The starting design is an 89-residue minibinder that lays its third helix across a helical face of Mini-ribonuclease 3 from Bacillota, with its first two helices alongside. All structures and binding outcomes here come from computed models and their evaluation, not from measurement.

Target sequence: MEENKLEFEKEMLVSASKKSSKNTTMYSPAQLAYAGDAVYEMLVRSYIIKNNDINVNKMHRLTVKFVKAKAQAYIVSKLDNELTDEEKTIVKRGRNAKVTSSPKNAELMDYRYATGFEALVGYLYLNDELDRLMELFEKIIEIIEKDEEHENN

Starting binder: SPEEKFLKKAEQFLERIKKNFKGVKISSPEEQFDLYNSPLDEDDDDPEKIGKNTIATAYVFALIVAAKNGYSEETIEKLGEIALRIANQ

The predicted pose of the binder on its target:
């Protein structure tokens, strides 16, 4: 199924070298989450654009199902049993990073978990684990699209 | 060169994203960072706002790739010029 592989986006991410000179353990959790936010959101948007002939508003609504804080928190919880110990550590560090945004308690909990998820995505990309990142992304698509059919509303 | 190959791939990627968002205008690379840092809400429905945010996100994504690979400031500046030109097509 060539259309769902995001080959162009994957080739973009794999640029010059498998291994950068930078040790990814030197990035702060906030730096990992910042990179992961952009990487994940663009993977999602590209997936939505490629697989749908839809207007801009519907594209945004579909994107939100993957990228909103509650969705990211749900995703990372569903992936927990598939994460390595190292990956779990990265998620925990991201979850515990300082948050300076809006102060809603329930939204704050989702936001912290979402930050943990984004740190994981950033870690995998910056640590040259692109195959692992794409493996998890395929699982994320299954999680979101499968549960949407059963748990609308 | 790896940087020239990167810029060609980045241009193609940005064009694929841009073609979905006609009529969007972005004044500067600095505006793209501002747009990226002002995320959409769940209930945003303004096509121009959505398009601007998506185009800005694609630019930041390409910058992260360039930063990861340690590409020169010249390459990063060229990427910004390409991204701005494509954003305004």

The binder's F13 and F61 meet a nonpolar patch around the target's M12 and M42, while its Y36 lies against the target's Y34 and A38. Toward the edges, binder I50 touches target V56 and H60, and binder K68 forms a salt bridge with target D128. Every replacement is made in the binder, on the best design so far, called the template.

## R16I and Y36I

Where does the R16I, Y36I mutant land relative to the template? Far below it in predicted binding. In the template, R16 rests on the target's F8, and Y36 combines ring packing with hydrogen bonds to target D37 and the A38 backbone. Isoleucine has neither ring nor hydroxyl, but the mutant cannot be placed reliably, so the cost of each replacement is unknown.

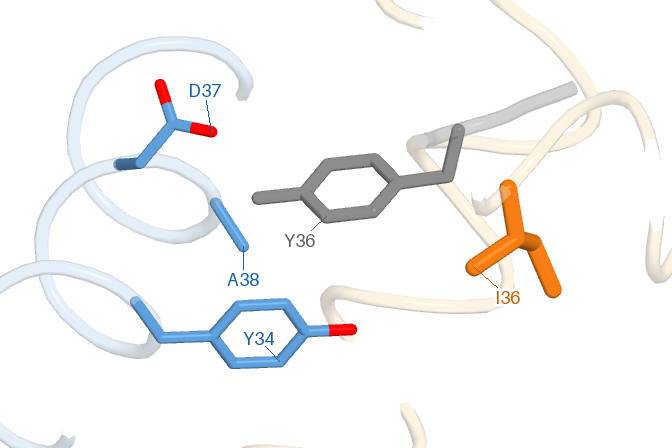
Y36I overlaid on the template's pose, with the old side chain gray, the new one orange and target Y34, D37 and A38 blue. Here and below, any dashes link polar atoms that lie close in one sampled model; a bond that most other predictions lack is treated as absent in the text.

## F13I, I50L and F61L

Does modelled binding drop with F13I, I50L and F61L? Yes, steeply, and no dependable pose emerges. Both phenylalanines touch the target's M12 and M42 in the template, while I50 sits by its V56 and H60. All the replacements remain hydrophobic, which suggests that size and shape matter too.

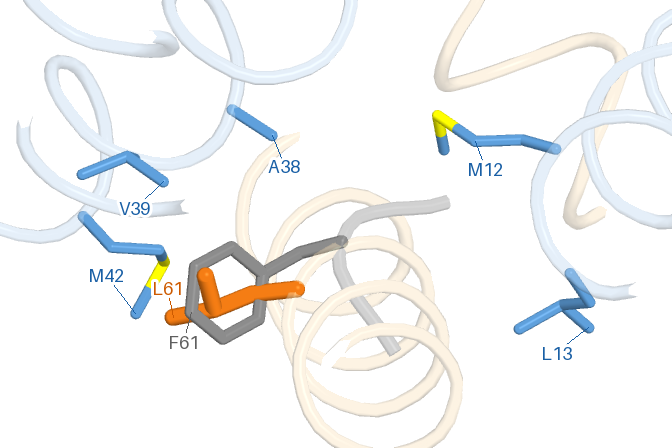
F61L beside target M12, L13, A38, V39 and M42.

## F13R and Y71S

Is it true that F13R with Y71S would favor binding? No, the pair is predicted to disfavor it strongly. The binder's Y71 only grazes the target, whereas F13 lies among target F8, E9, M12 and M42. A charge probably suits that largely oily site poorly, despite the nearby glutamate, though there is no trustworthy pose to confirm it.

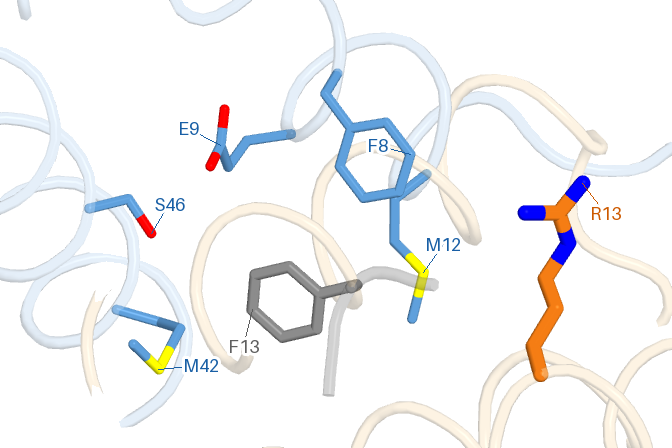
F13R overlaid on the template's pose, among target F8, E9, M12, M42 and S46.

## I50L and V65E

Are I50L and V65E expected to increase affinity? No, a large decrease is expected. L50 keeps isoleucine's partners, target V56 and H60, while position 65 trades packing against target L13 for a hydrogen bond to Y125. The binder shifts, and its F13 and F61 both lose target M12. A carboxylate beside the hydrophobic patch is a plausible cause, although it is not tested alone.

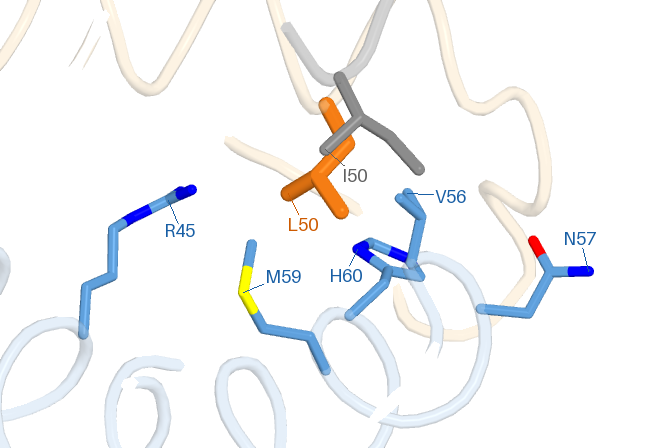
I50L with target R45, V56, N57, M59 and H60.

## D45T and N53H

Can we order D45T with N53H without worrying about losing binding? Going by the prediction, yes: binding should improve. Position 45 skims the target's N57 before and after. Position 53 switches its hydrogen bond from target R45 to E41, and histidine may be well suited to reach that carboxylate. Both replacements enter the template.

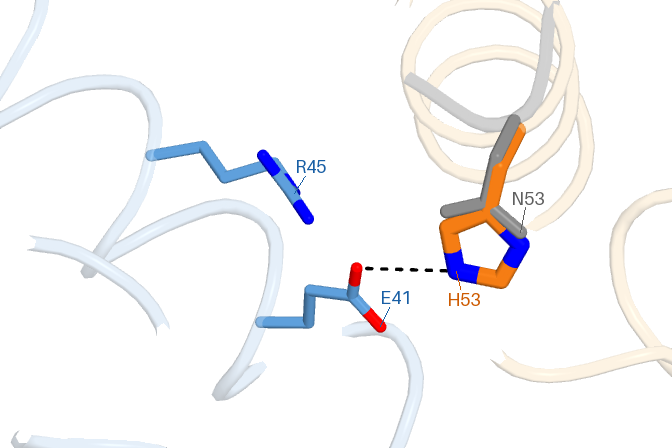
N53H with target E41 and R45.

## F6I, V60I and N69L

Where do F6I, V60I and N69L leave predicted binding? Far below the template's. I60 settles against the target's A38, but positions 6 and 69 give up their light contacts around target A16, and the binder's Y36 loses its hydrogen bond to target D37. These modest changes do not clearly explain so large a fall.

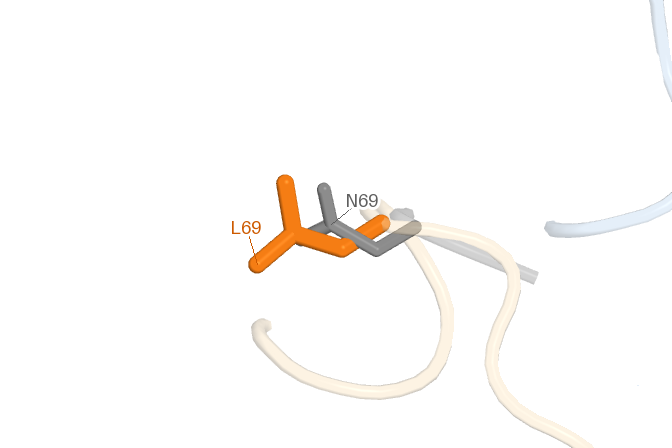
N69L, with the old binder overlaid on the new pose and no target residue near enough to draw.

## R16H and F21L

Does binding fall in the R16H, F21L mutant? Yes, it is predicted to fall sharply. L21 still touches target V56, but position 16 leaves target F8 for I49. The binder slides, gaining a salt bridge from its D34 to target K5 while its F61 loses target L13. The new contacts apparently do not make up for the displacement.

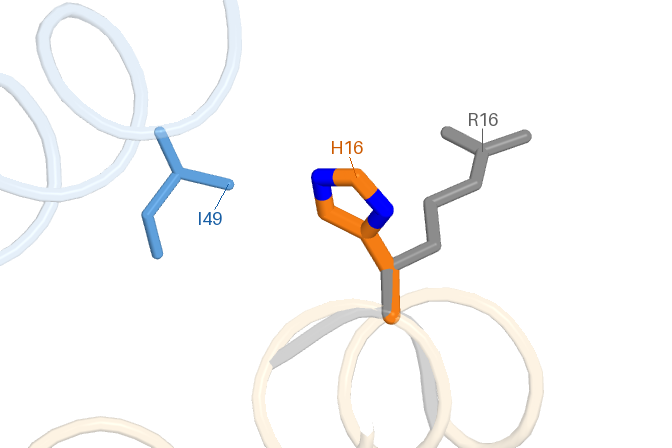
R16H near target I49, with the old binder overlaid on the new pose.

## F13G, H53D and F61D

Would F13G, H53D and F61D together favor binding? No, they heavily disfavor it in the model. G13 has no side chain to offer target F8 and M42, and D61 abandons the hydrophobic patch for target P29. D53 exchanges the bond to target E41 for salt bridges with K92 and R95. This is a different pose, probably because the original site loses both rings and would have to accept negative charges.

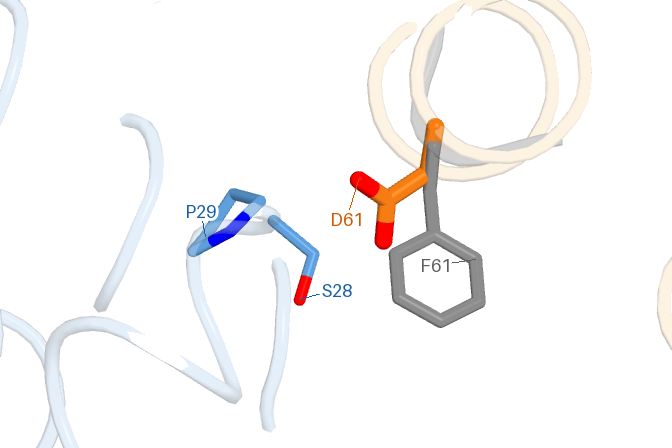
F61D near target S28 and P29, with the old binder overlaid on the new pose.

## E42K and A58V

Should we expect higher affinity from E42K and A58V? No, a large decrease is expected, and the binder's placement becomes uncertain. In the template, E42 lies against target V64, and A58 just reaches target M42. Lysine might be repelled by the target's nearby K68, or valine might crowd the methionine; this mutant cannot separate the two.

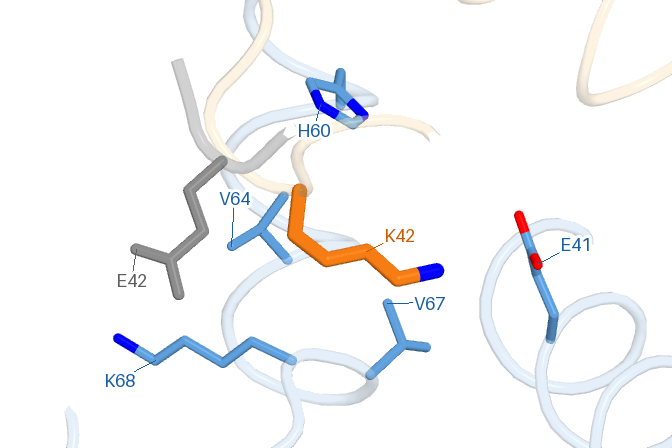
E42K overlaid on the template's pose, with target E41, H60, V64, V67 and K68.

## Y36F and E74K

Could we order Y36F with E74K and expect to keep binding? Yes, it is predicted to improve. F36 gives up tyrosine's hydrogen bonds yet lies against target Y34, D37 and A38, and the binder's N37 gains a hydrogen bond to Y34. Binder R16 loses target F8, and K74 makes no lasting contact. The ring seems to matter more than the hydroxyl, and both replacements are carried forward.

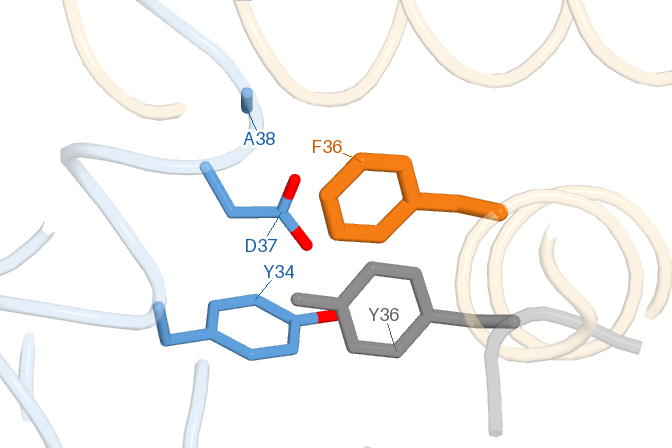
Y36F against target Y34, D37 and A38.

## D34A, N37D and I64L

Where does the D34A, N37D, I64L mutant stand against the template? Below it in computed binding. Position 34 has no stable partner either way. D37 loses asparagine's hydrogen bond to target Y34 and brings a negative charge close to target E9, while L64 keeps target M12 and A35 but loses Y125. Repulsion and poorer packing may both contribute.

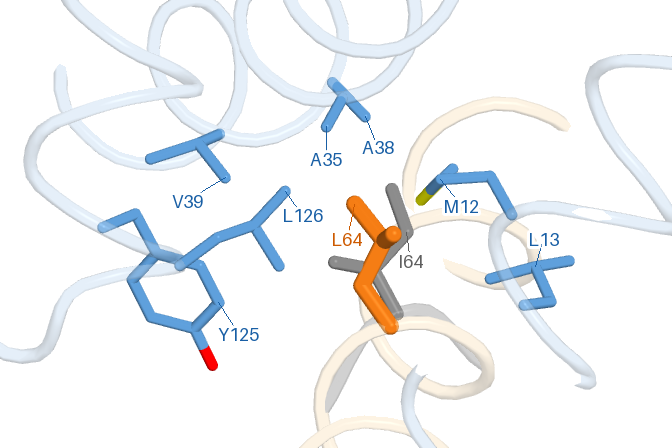
I64L among target M12, L13, A35, A38, V39, Y125 and L126.

## T45I, A67V and K68M

Do T45I, A67V and K68M lower predicted binding? Yes, by a wide margin. Position 45 still brushes target N57, while position 67 loses target L13. M68 stays against target Y125 and L126 and reaches S20, but cannot form the salt bridge with D128. That loss may outweigh the new packing of binder V65 and N69 against target A16.

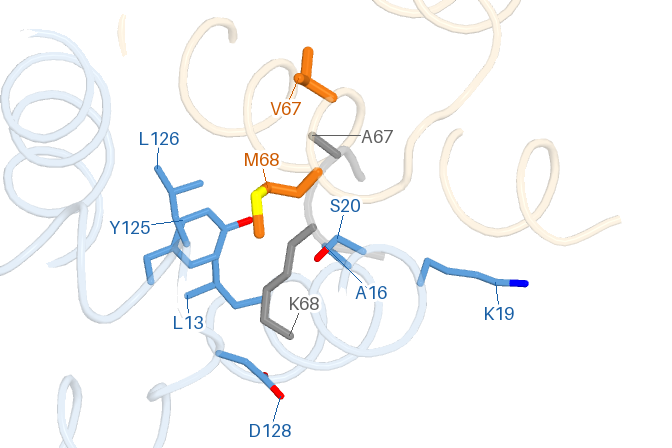
K68M and A67V with target L13, A16, K19, S20, Y125, L126 and D128.

## N37D, D44E and T57F

Is it true that N37D, D44E and T57F would favor binding? No, they are predicted to weaken it. Position 37 again loses its bond to target Y34, and position 44 remains at the fringe of target H60. F57 keeps target E41 but exchanges M42 for A38. The binder's H53 loses its bond to E41, perhaps displaced by the bulky ring, and its E42 loses a salt bridge to target K68.

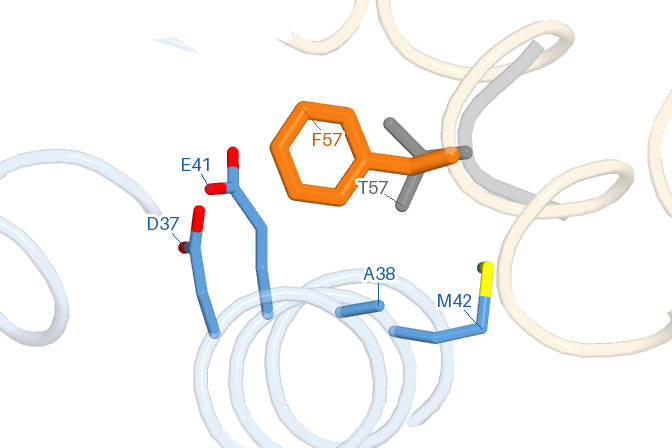
T57F beside target D37, A38, E41 and M42.

## I17W, D44E and V65I

Are I17W, D44E and V65I expected to raise affinity? Yes, an increase is expected. Where I17 touches only target M42, tryptophan spreads across M42, R45, S46 and I49. Position 65 goes from grazing target Y125 to fitting against M12, L13 and Y125, while E44 changes little. Fuller packing probably outweighs the lost salt bridge between binder E42 and target K68. All three replacements join the template.

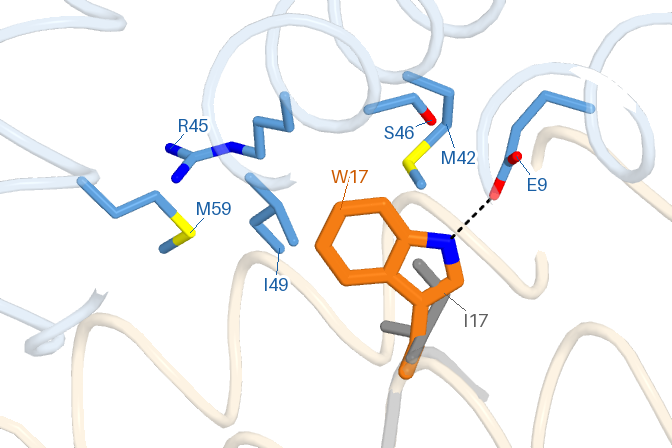
I17W with target E9, M42, R45, S46, I49 and M59, the old binder overlaid on the new pose.

## N20H and Y71F

Where does N20H with Y71F land? About on par with the template in predicted binding. H20 firms up a faint contact with target I49, while F71 loses a faint one with A16. Both positions seem peripheral, and the template stays unchanged.

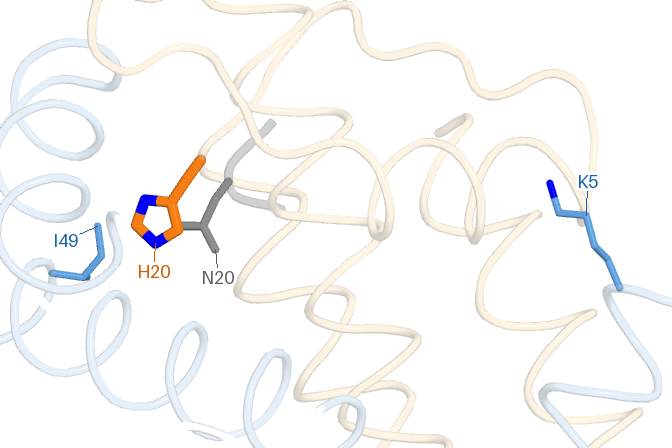
N20H with target K5 and I49.

## T57I and K68M

Does modelled binding drop with T57I and K68M? Yes, severely. I57 adds target R45 to its contacts with E41 and M42, but the binder's H53 loses its bond to E41, and its F13 and R16 lose target M12 and F8, respectively. M68 touches target Y27 and L126, giving up Y125 and the D128 salt bridge. Added nonpolar surface appears a poor substitute for these polar links.

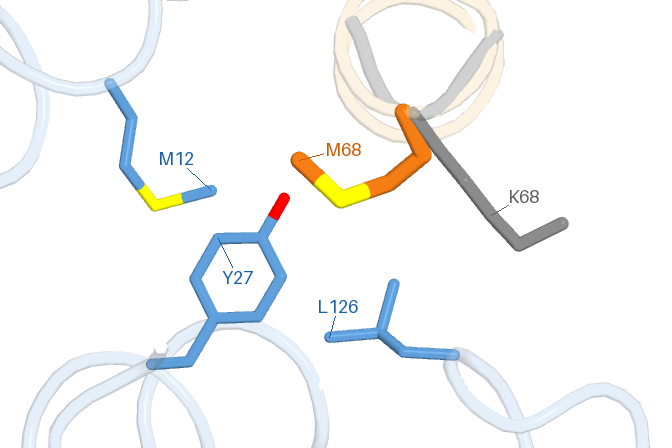
K68M with target M12, Y27 and L126, the old binder overlaid on the new pose.

## F36N, E44T and A58I

Would F36N, E44T and A58I favor binding? No, the prediction is much weaker binding. N36 loses the ring's hold on target Y34, D37 and A38, while T44 still skims target H60 and I58 still meets M42. The pose shifts, breaking the bond from binder N37 to target Y34 and drawing binder I65 off target M12. The missing ring, extra bulk at 58, or both could be responsible.

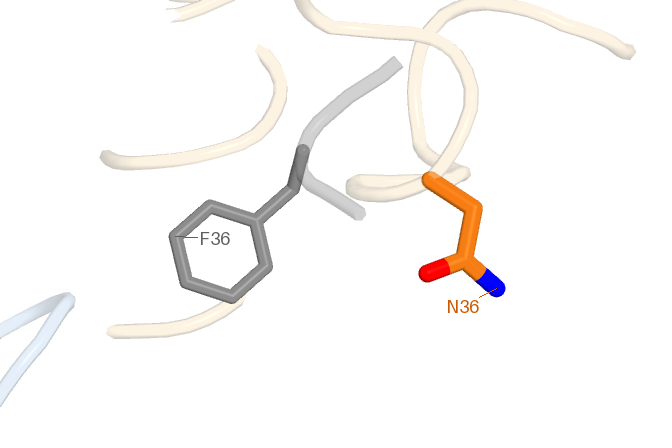
F36N, with the old binder overlaid on the new pose and no target residue near enough to draw.

## What the target wants

The best design carries I17W, Y36F, D44E, D45T, N53H, V65I and E74K. Its interface is modelled with confidence, and it is predicted to bind far better than the start.

Final binder: SPEEKFLKKAEQFLERWKKNFKGVKISSPEEQFDLFNSPLDEDETDPEKIGKHTIATAYVFALIIAAKNGYSEKTIEKLGEIALRIANQ

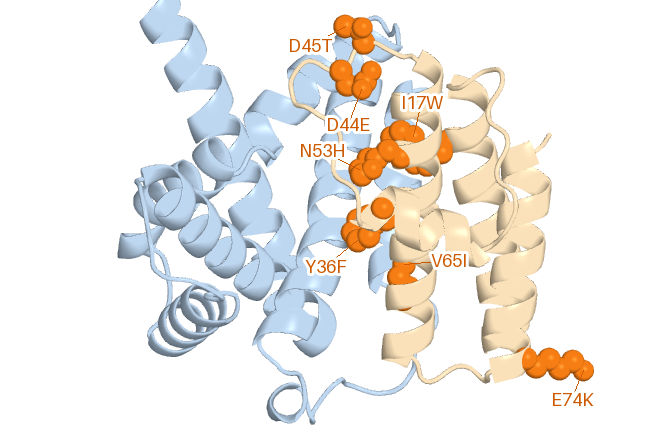
The whole final complex, with the target pale blue, the binder pale orange and side chains that differ from the start as orange spheres.

So what should a binder offer? Because the replacements come in groups, the preference at any one position is an inference. The predictions favor a well-filled hydrophobic center: phenylalanines at 13 and 61 over target M12 and M42, tryptophan at 17 reaching toward target I49, and isoleucines at 64 and 65 beside target Y125. Position 36 does best with an aromatic ring against target Y34 and A38, and needs no hydroxyl.

Around that center, they favor polar partners: binder H53 for target E41, T54 for target R45, a neutral N37 for target Y34, and a positive K68 for target D128. They disfavor mutants that remove the central rings, put charge into the hydrophobic patch or an acid at 37, enlarge the small side chains at 57 and 58, or take the charge away from 68.